User: How does this starting nanobody sit on its target, a bacterial hemerythrin-like domain-containing protein?

Target: MDVLQLLKAEFRERKSELSALEKPETSDAAKKKILGALNAHLAWESEYLLPELSHIASRGDVLFDKYQQSLSELNTMSRKKGQDDLDLLKAFNSHTFIVEEKILPYMRQKIPTIDREELYHVFADAKQELIATRSASFASH

Nanobody: DVQLQASGGGSVQAGGSLRLSCVASQNLDDFLLLGWYRQVPGSQRERVALIYGKVILYAGSVEGRFTISRDNAKNSIYLQMNNLKPEDSAVYYCRASGADGYWGQGTQVTVSS

Co-folded model of the target and the binder:
């Protein structure tokens, strides 16, 4: 099992879920769940994907800088009160494009197959823990 | 270039214990993956235990008997192996991976009935 397939599936699922923010019939409760899932996903990227990319990137790597900046922007937008849902969706779609079209091929080139197989287990376990923790946190608010 | 030196292997009777050590030539914080793998002749190397960031994973066959740990001050990774079985006999390799991946040269563990 390859961490690249896990990442591809995760970003597709988040993008699909987030697209519901375009629909006027989406309830406030559904929007809260969608945003909670996004926050858990962004935390997962920040805690696990970003450090991995930082370790494999060369100094002054433009692609890593773009990824880090895009993730930082999303973390800011997702916490901003009154954030426009369509602007958030657009920012996430742009971020997903960077990941799918640039970051994943970069990881394939830089990370040996044996390490990507271990990363799969690490990232999958971490995702489940973060979803549980973030869901409990949002429920208590 | 990173060097990893594994040691602590040997012969032990079933039920015994061994502690493997792996000394890195640089700070362990330069790596995200720190692990122990093992190989018997004719098979692929298999994961025994790893540390990846904050996560620790074990192979099911060693869970509860083996413990991986690290000591950053000594640039060292350890594998405490308790209740050893003949099936644990193998060459044990440490691995450290960050920007690049590195293997130790291995240390033989032999467990007799």
């Amino acid at each position: 099992m390859d961490v690249l397939q896990l990442l591809k599936a995760e970003f597709r699922e988040r993008k699909s879920e987030l697209s519901a923010l375009e629909k006027p019939e989406t309830s406030d409760a559904a929007k809260k769940k969608i945003l909670g899932a996004l926050n858990a996903h962004l935390a997962w990227e920040s805690e696990y994907l970003l450090p991995e990319l930082s370790h494999i990137a060369s100094r002054g790597d433009v692609l890593f800088d773009k990824y880090q900046q895009s993730l930082s922007e999303l973390n800011t937008m997702s916490r901003k009160k009154g954030q426009d849902d369509l602007d958030l969706l657009k920012a996430f779609n742009s971020h997903t494009f960077i990941v799918e079209e640039k970051i994943l091929p970069y990881m394939r080139q830089k990370i040996p197959t044996i390490d990507r197989e271990e990363l799969y287990h690490v990232f999958a376990d971490a995702k489940q823990e973060l979803i549980a923790t973030r869901s409990a946190s949002f429920a208590s608010h | 270039d990173v060097q990893l030196q594994a040691s602590g292997g040997g012969s032990v009777q079933a039920g015994g214990s061994l502690r493997l050590s792996c000394v890195a030539s640089q700070n362990l914080d330069d790596f995200l993956l720190l692990g122990w793998y093992r190989q018997v002749p004719g098979s692929q190397r298999e994961r025994v235990a790893l540390i990846y960031g904050k996560v620790i994973l074990y192979a099911g066959s060693v869970e509860g008997r083996f413990t991986i740990s690290r000591d950053n001050a000594k640039n060292s990774i350890y594998l405490q192996m308790n209740n050893l079985k003949p099936e644990d006999s193998a060459v044990y390799y440490c691995r450290a991976s960050g920007a690049d991946g590195y293997w130790g040269q291995g240390t033989q563990v032999t467990v007799s009935s």

Expert: All structures and binding effects here are computed judgments of a modelled interface, not measurements. Numbering runs sequentially along each chain, not by an antibody scheme.

The nanobody covers a largely helical, acidic patch. In CDR1, L32 rests on target P51, E52 and H55. In CDR2, Y52 hydrogen-bonds to target E52 and lies against L119 and V122. In CDR3, R95 and S97 engage target D115, while A99 pairs backbones with target H55. From the framework, Y37 and W103 cover target I114, and R47 forms a salt bridge with target E118.

User: What comes of swapping L to T at position 32 and G to L at position 53?

Expert: Predicted affinity rises, and this becomes the incumbent, the design later steps build on. Binder T32 gives up target P51 but adds a hydrogen bond to E52. Binder L53 covers target Y48 and P51, where glycine had no stable contact, and binder D29 gains a backbone hydrogen bond to target H55. Either swap could be responsible.

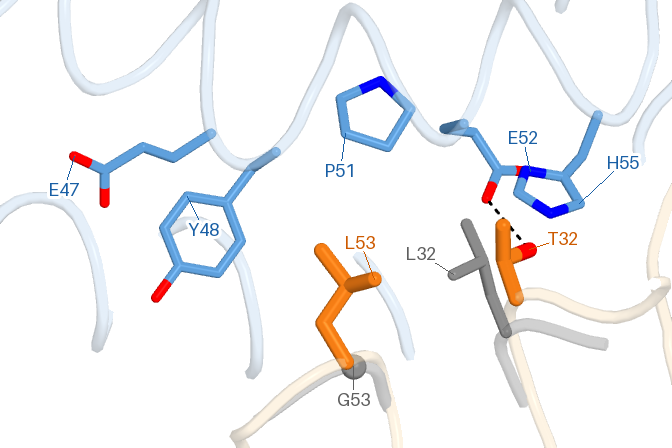
L to T at position 32 and G to L at position 53, old side chains gray and new orange, with target Y48, P51, E52 and H55 in blue. Here and below, any dashes link polar atoms that lie close in one sampled model; the discussion ignores those that don't recur across predictions.

User: And V to M at position 55, with A to N at position 99?

Expert: That is a poorer predicted binder. Binder M55 extends to target D125 and A126, but N99 loses the backbone hydrogen bond to target H55. That loss may outweigh the added reach.

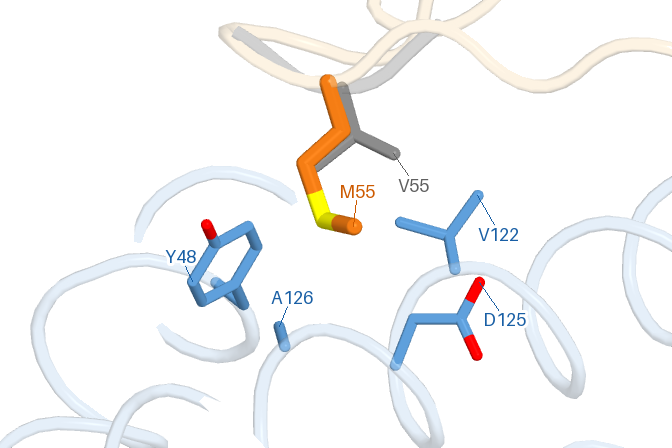
V to M at position 55, with target Y48, V122, D125 and A126.

User: What about L to V at position 33 and A to K at position 99?

Expert: Predicted affinity falls. Binder K99 keeps the backbone bond, but V33 only grazes target D115, whereas leucine lay against D115 and L119. The shorter side chain plausibly leaves a gap, though lysine may also carry a cost.

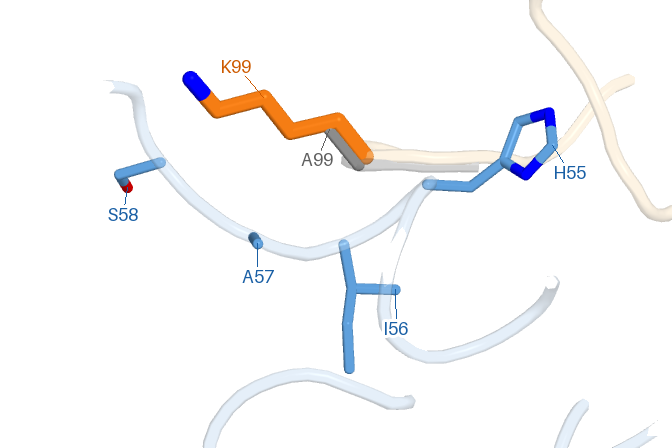
A to K at position 99, beside target H55 and I56.

User: Suppose the step is L to T at position 33 and Y to E at position 52?

Expert: Predicted affinity falls sharply, and no reliable pose emerges. The incumbent's L33 and Y52 both touch hydrophobic target L119. Making them more polar, with a negative charge near target E52, probably suits this surface badly.

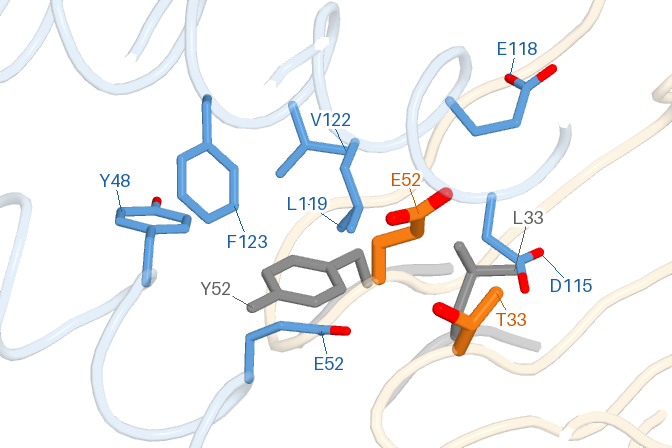
Y to E at position 52 and L to T at position 33, with target E52, D115, L119 and V122.

User: How does D to S at position 29 fare?

Expert: Predicted affinity is about level, so the incumbent stays. Both residues bond to target H55 through their backbone, which may be why the side chain matters little.

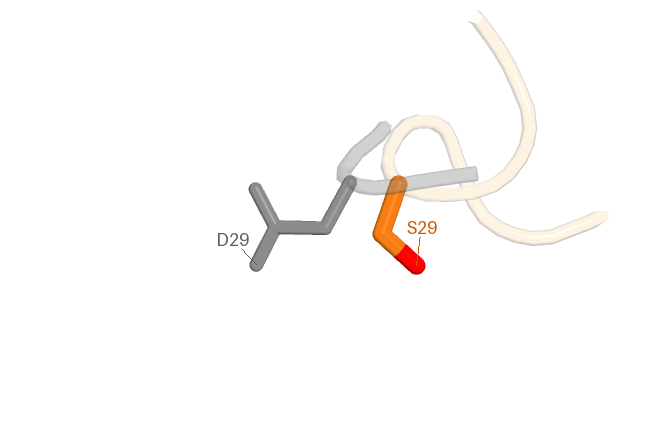
D to S at position 29, with no target residue near enough to draw.

User: What of V to I at position 55 and G to Y at position 98?

Expert: The pair makes a poorer predicted binder. Binder I55 touches target Y48 and V122 just as valine did. Binder Y98 settles against target H55, while A99's backbone bond to that histidine disappears, perhaps because the bulky ring shifts the loop.

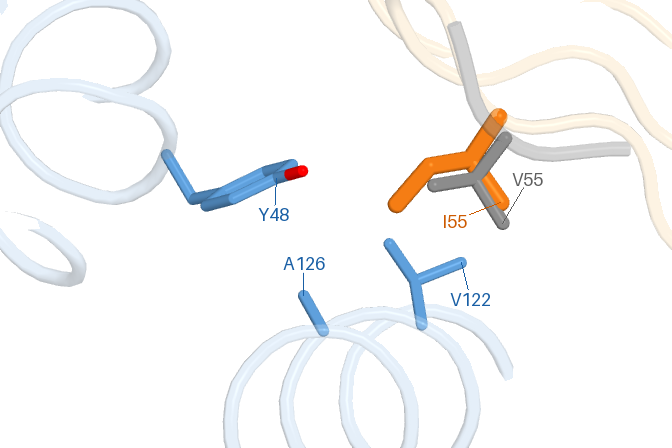
V to I at position 55, near target Y48, V122 and A126.

User: And T to K at position 32 alone?

Expert: Predicted affinity falls steeply, and the nanobody cannot be placed with confidence. Threonine fits against target E52 and H55 and hydrogen-bonds to the former. Lysine's charge looks complementary, but its length may not fit.

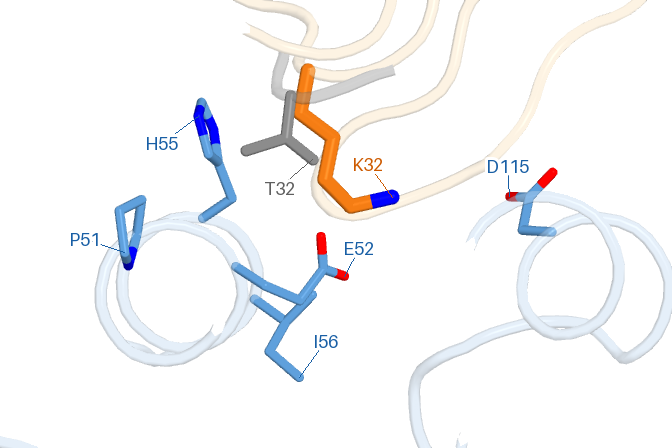
T to K at position 32, with target P51, E52 and H55.

User: What does Y to L at position 52 do?

Expert: It gives a better predicted binder and a new incumbent. Leucine surrenders tyrosine's contacts with target Y48, E52 and F123, including a hydrogen bond to the Y48 backbone, but keeps L119 and V122 and adds E118. Neighbouring binder L53 now reaches target E52. A smaller hydrophobic side chain may let CDR2 seat more comfortably.

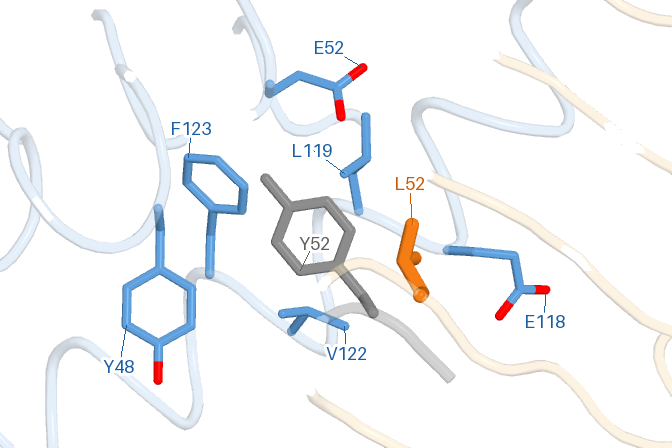
Y to L at position 52, among target Y48, E118, L119 and V122.

User: What about L to Y at position 52 with A to S at position 99?

Expert: This is a far poorer predicted binder. Tyrosine recovers its old contacts, but binder L53 leaves target E52, binder K54 leaves target Y48, and S99 lacks the backbone bond to target H55. Undoing the previous step probably explains part of the drop, and serine may deepen it.

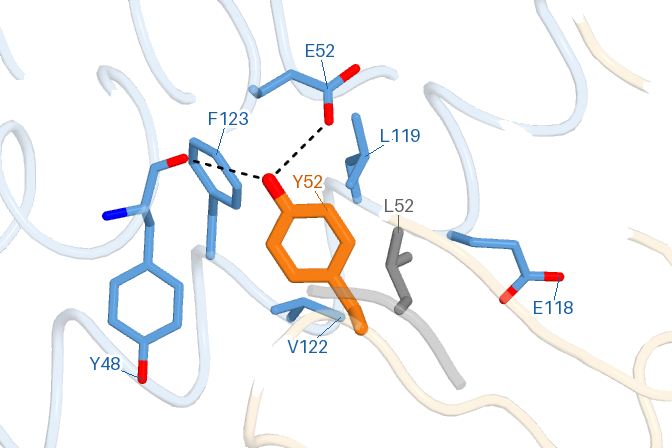
L to Y at position 52, with target Y48, E52, L119 and F123.

User: And T to L at position 32 alongside L to Y at position 52?

Expert: Predicted affinity falls. Both swaps restore starting residues. Binder L32 regains target P51 but cannot make threonine's hydrogen bond to E52. Binder Y52 supplies its own bond to that glutamate, which apparently does not compensate.

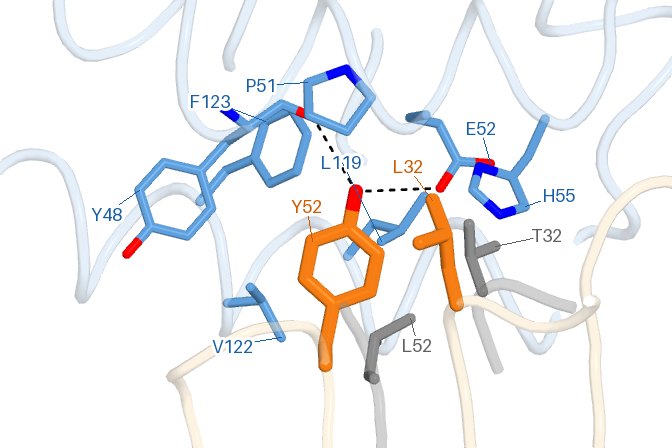
L to Y at position 52 and T to L at position 32, with target Y48, P51, E52 and H55.

User: How about L to Y at position 52 with D to G at position 100?

Expert: The result is a poorer predicted binder. Binder D100 had no lasting contact, and glycine merely brushes target K110 and P112. With tyrosine present, binder L53 again loses target E52, consistent with leucine fitting better at position 52.

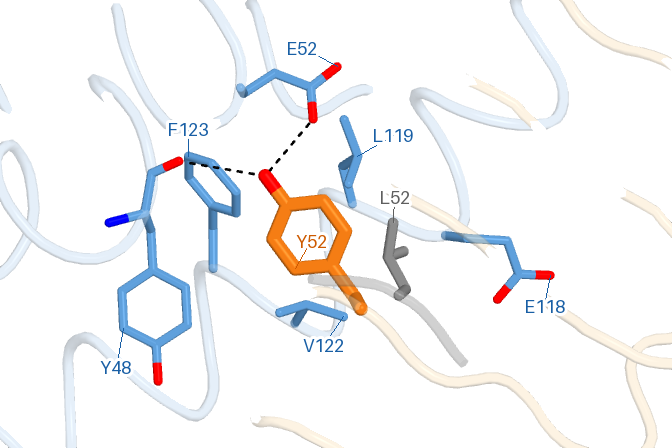
L to Y at position 52, near target Y48, E52, V122 and F123.

User: What happens with L to F at both positions 50 and 57?

Expert: Predicted affinity falls a long way, leaving no dependable pose. Binder L50 rests on target E118 and binder L57 on target V122. One or both rings may be too bulky against that helix.

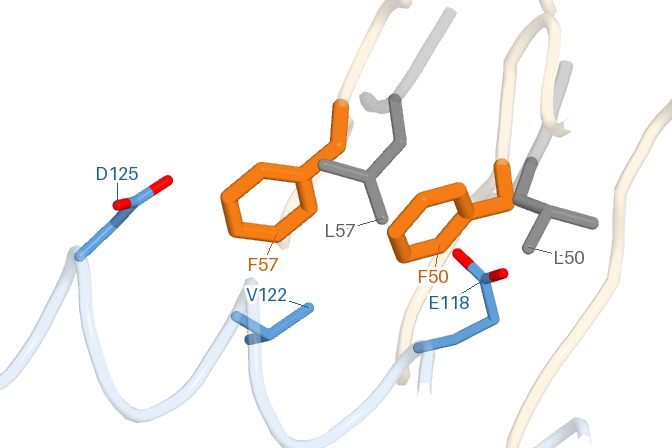
L to F at positions 50 and 57, with target E118, V122 and D125.

User: What of S to R at position 97 and G to A at position 101?

Expert: Predicted affinity rises, and both swaps enter the incumbent. Serine hydrogen-bonded to target D115, whereas arginine forms salt bridges with both E52 and D115, linking two acidic parts of the site. Binder A101 only skims target P112 and D115. Arginine looks the likelier contributor, but no step separates them.

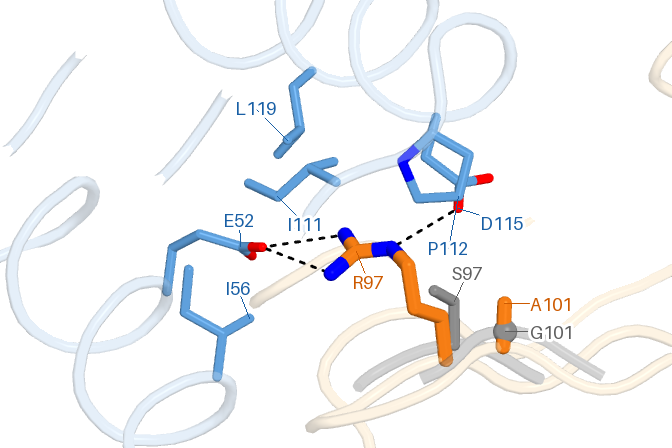
S to R at position 97 and G to A at position 101, with target E52, P112 and D115.

User: And R to M at position 95?

Expert: It is a much poorer predicted binder, with no trustworthy placement. Methionine is long but uncharged, so it cannot keep arginine's salt bridge with target D115. That pairing seems important even with binder R97 nearby.

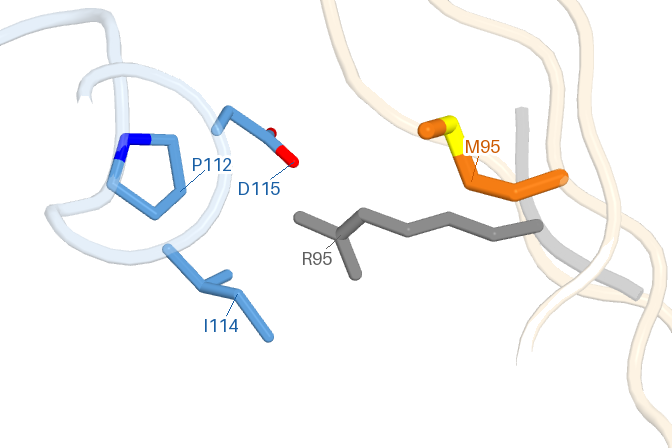
R to M at position 95, beside target P112, I114 and D115.

User: How do L to K at position 33 and K to F at position 54 fare?

Expert: Predicted affinity falls heavily, and the pose becomes uncertain. In the incumbent, L33 lies against target D115, while K54 forms a salt bridge with target E47 and leans on Y48. Losing the leucine's fit or the lysine's charge could account for it.

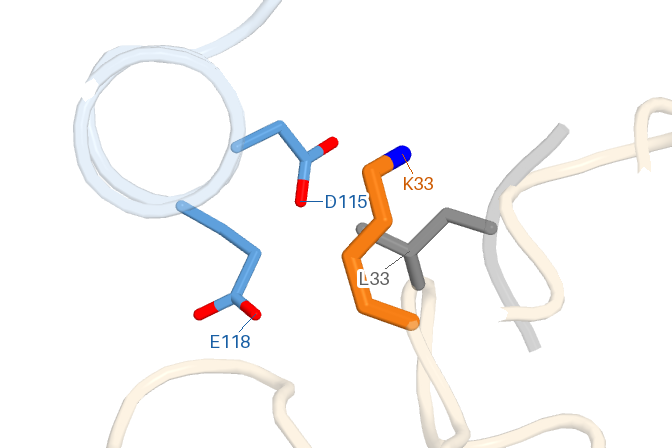
L to K at position 33, near target D115 and E118.

User: What about T to R at position 32 with L to E at position 53?

Expert: That step yields a far poorer predicted binder. Binder R32 gains a salt bridge with target E52, but E53 hardly reaches target P51, where leucine covered Y48, P51, E52 and F123. Lost packing and charge repulsion are plausible causes, though arginine may share lysine's difficulty at position 32.

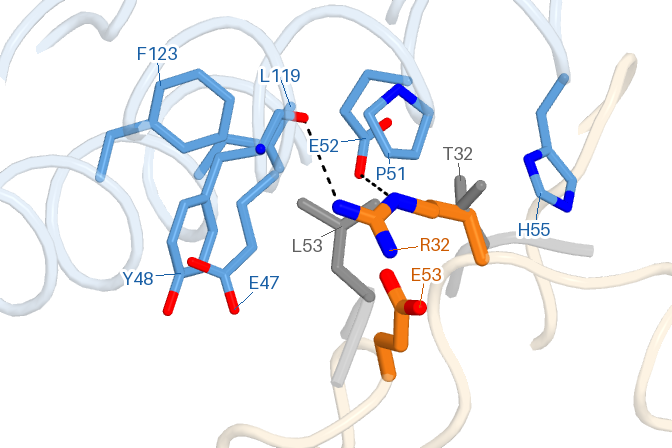
T to R at position 32 and L to E at position 53, with target Y48, P51, E52 and H55.

User: And L to Q at position 53 with G to R at position 98?

Expert: Predicted affinity falls markedly. Binder Q53 hydrogen-bonds to target E52 and the Y48 backbone in place of leucine's packing. Binder R98, like glycine, scarcely meets target H55 and I56. Polar bonds seem a poor substitute for hydrophobic cover, although losing glycine's flexibility could also matter.

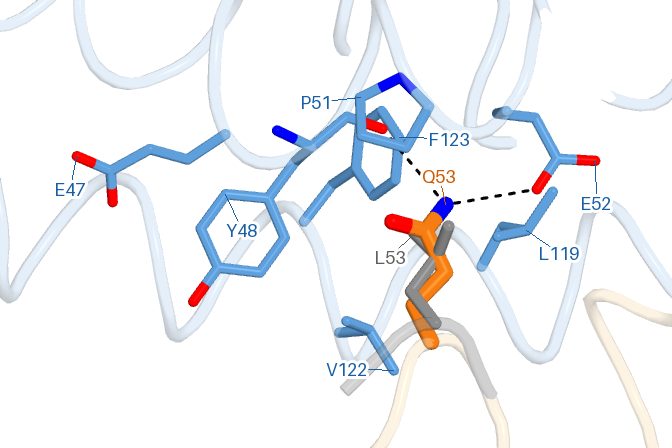
L to Q at position 53, among target Y48, P51, E52 and F123.

User: Which design comes out best overall?

Expert: The best predicted binder is: DVQLQASGGGSVQAGGSLRLSCVASQNLDDFTLLGWYRQVPGSQRERVALILLKVILYAGSVEGRFTISRDNAKNSIYLQMNNLKPEDSAVYYCRARGADAYWGQGTQVTVSS

Its predicted affinity is far above the start's, and its modelled interface is confident. It carries L to T at position 32, Y to L at position 52, G to L at position 53, S to R at position 97 and G to A at position 101.

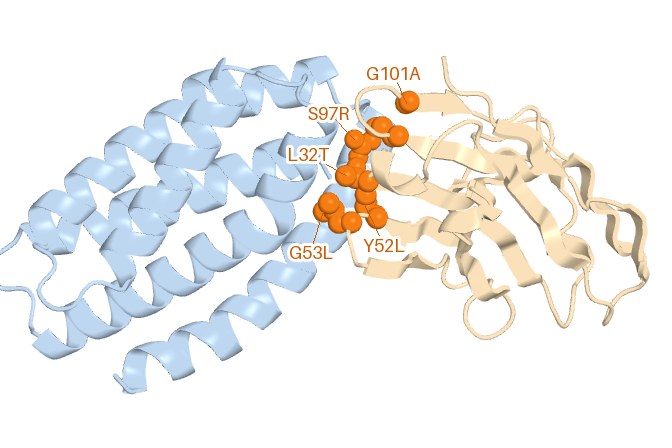
The whole final complex, with the target pale blue, the binder pale orange and side chains that differ from the start as orange spheres.

User: So what does this target want from a binder?

Expert: The predictions favor an aliphatic CDR2 surrounded by well-placed positive charges. Binder L52 and L53 cover the surface formed by target Y48, P51, L119, V122 and F123, with binder L33, L50, V55 and L57 packing nearby. Around them, binder R95 pairs with target D115, R97 with target E52 and D115, R47 with target E118, and K54 with target E47. They also favor a compact hydrogen-bonding T32, and small G98 and A99, with the latter's backbone bonded to target H55. Binder Y37 and W103 cover target I114 but are never varied.

The predictions argue against tyrosine at binder position 52, lysine at 32 and losing the charge at 95. Less certainly, since those swaps come in pairs, they disfavor polar residues at 33 and 53 and extra bulk at 50, 57 and 98. An added salt bridge or hydrogen bond does not by itself raise predicted affinity here, especially when packing is lost alongside it.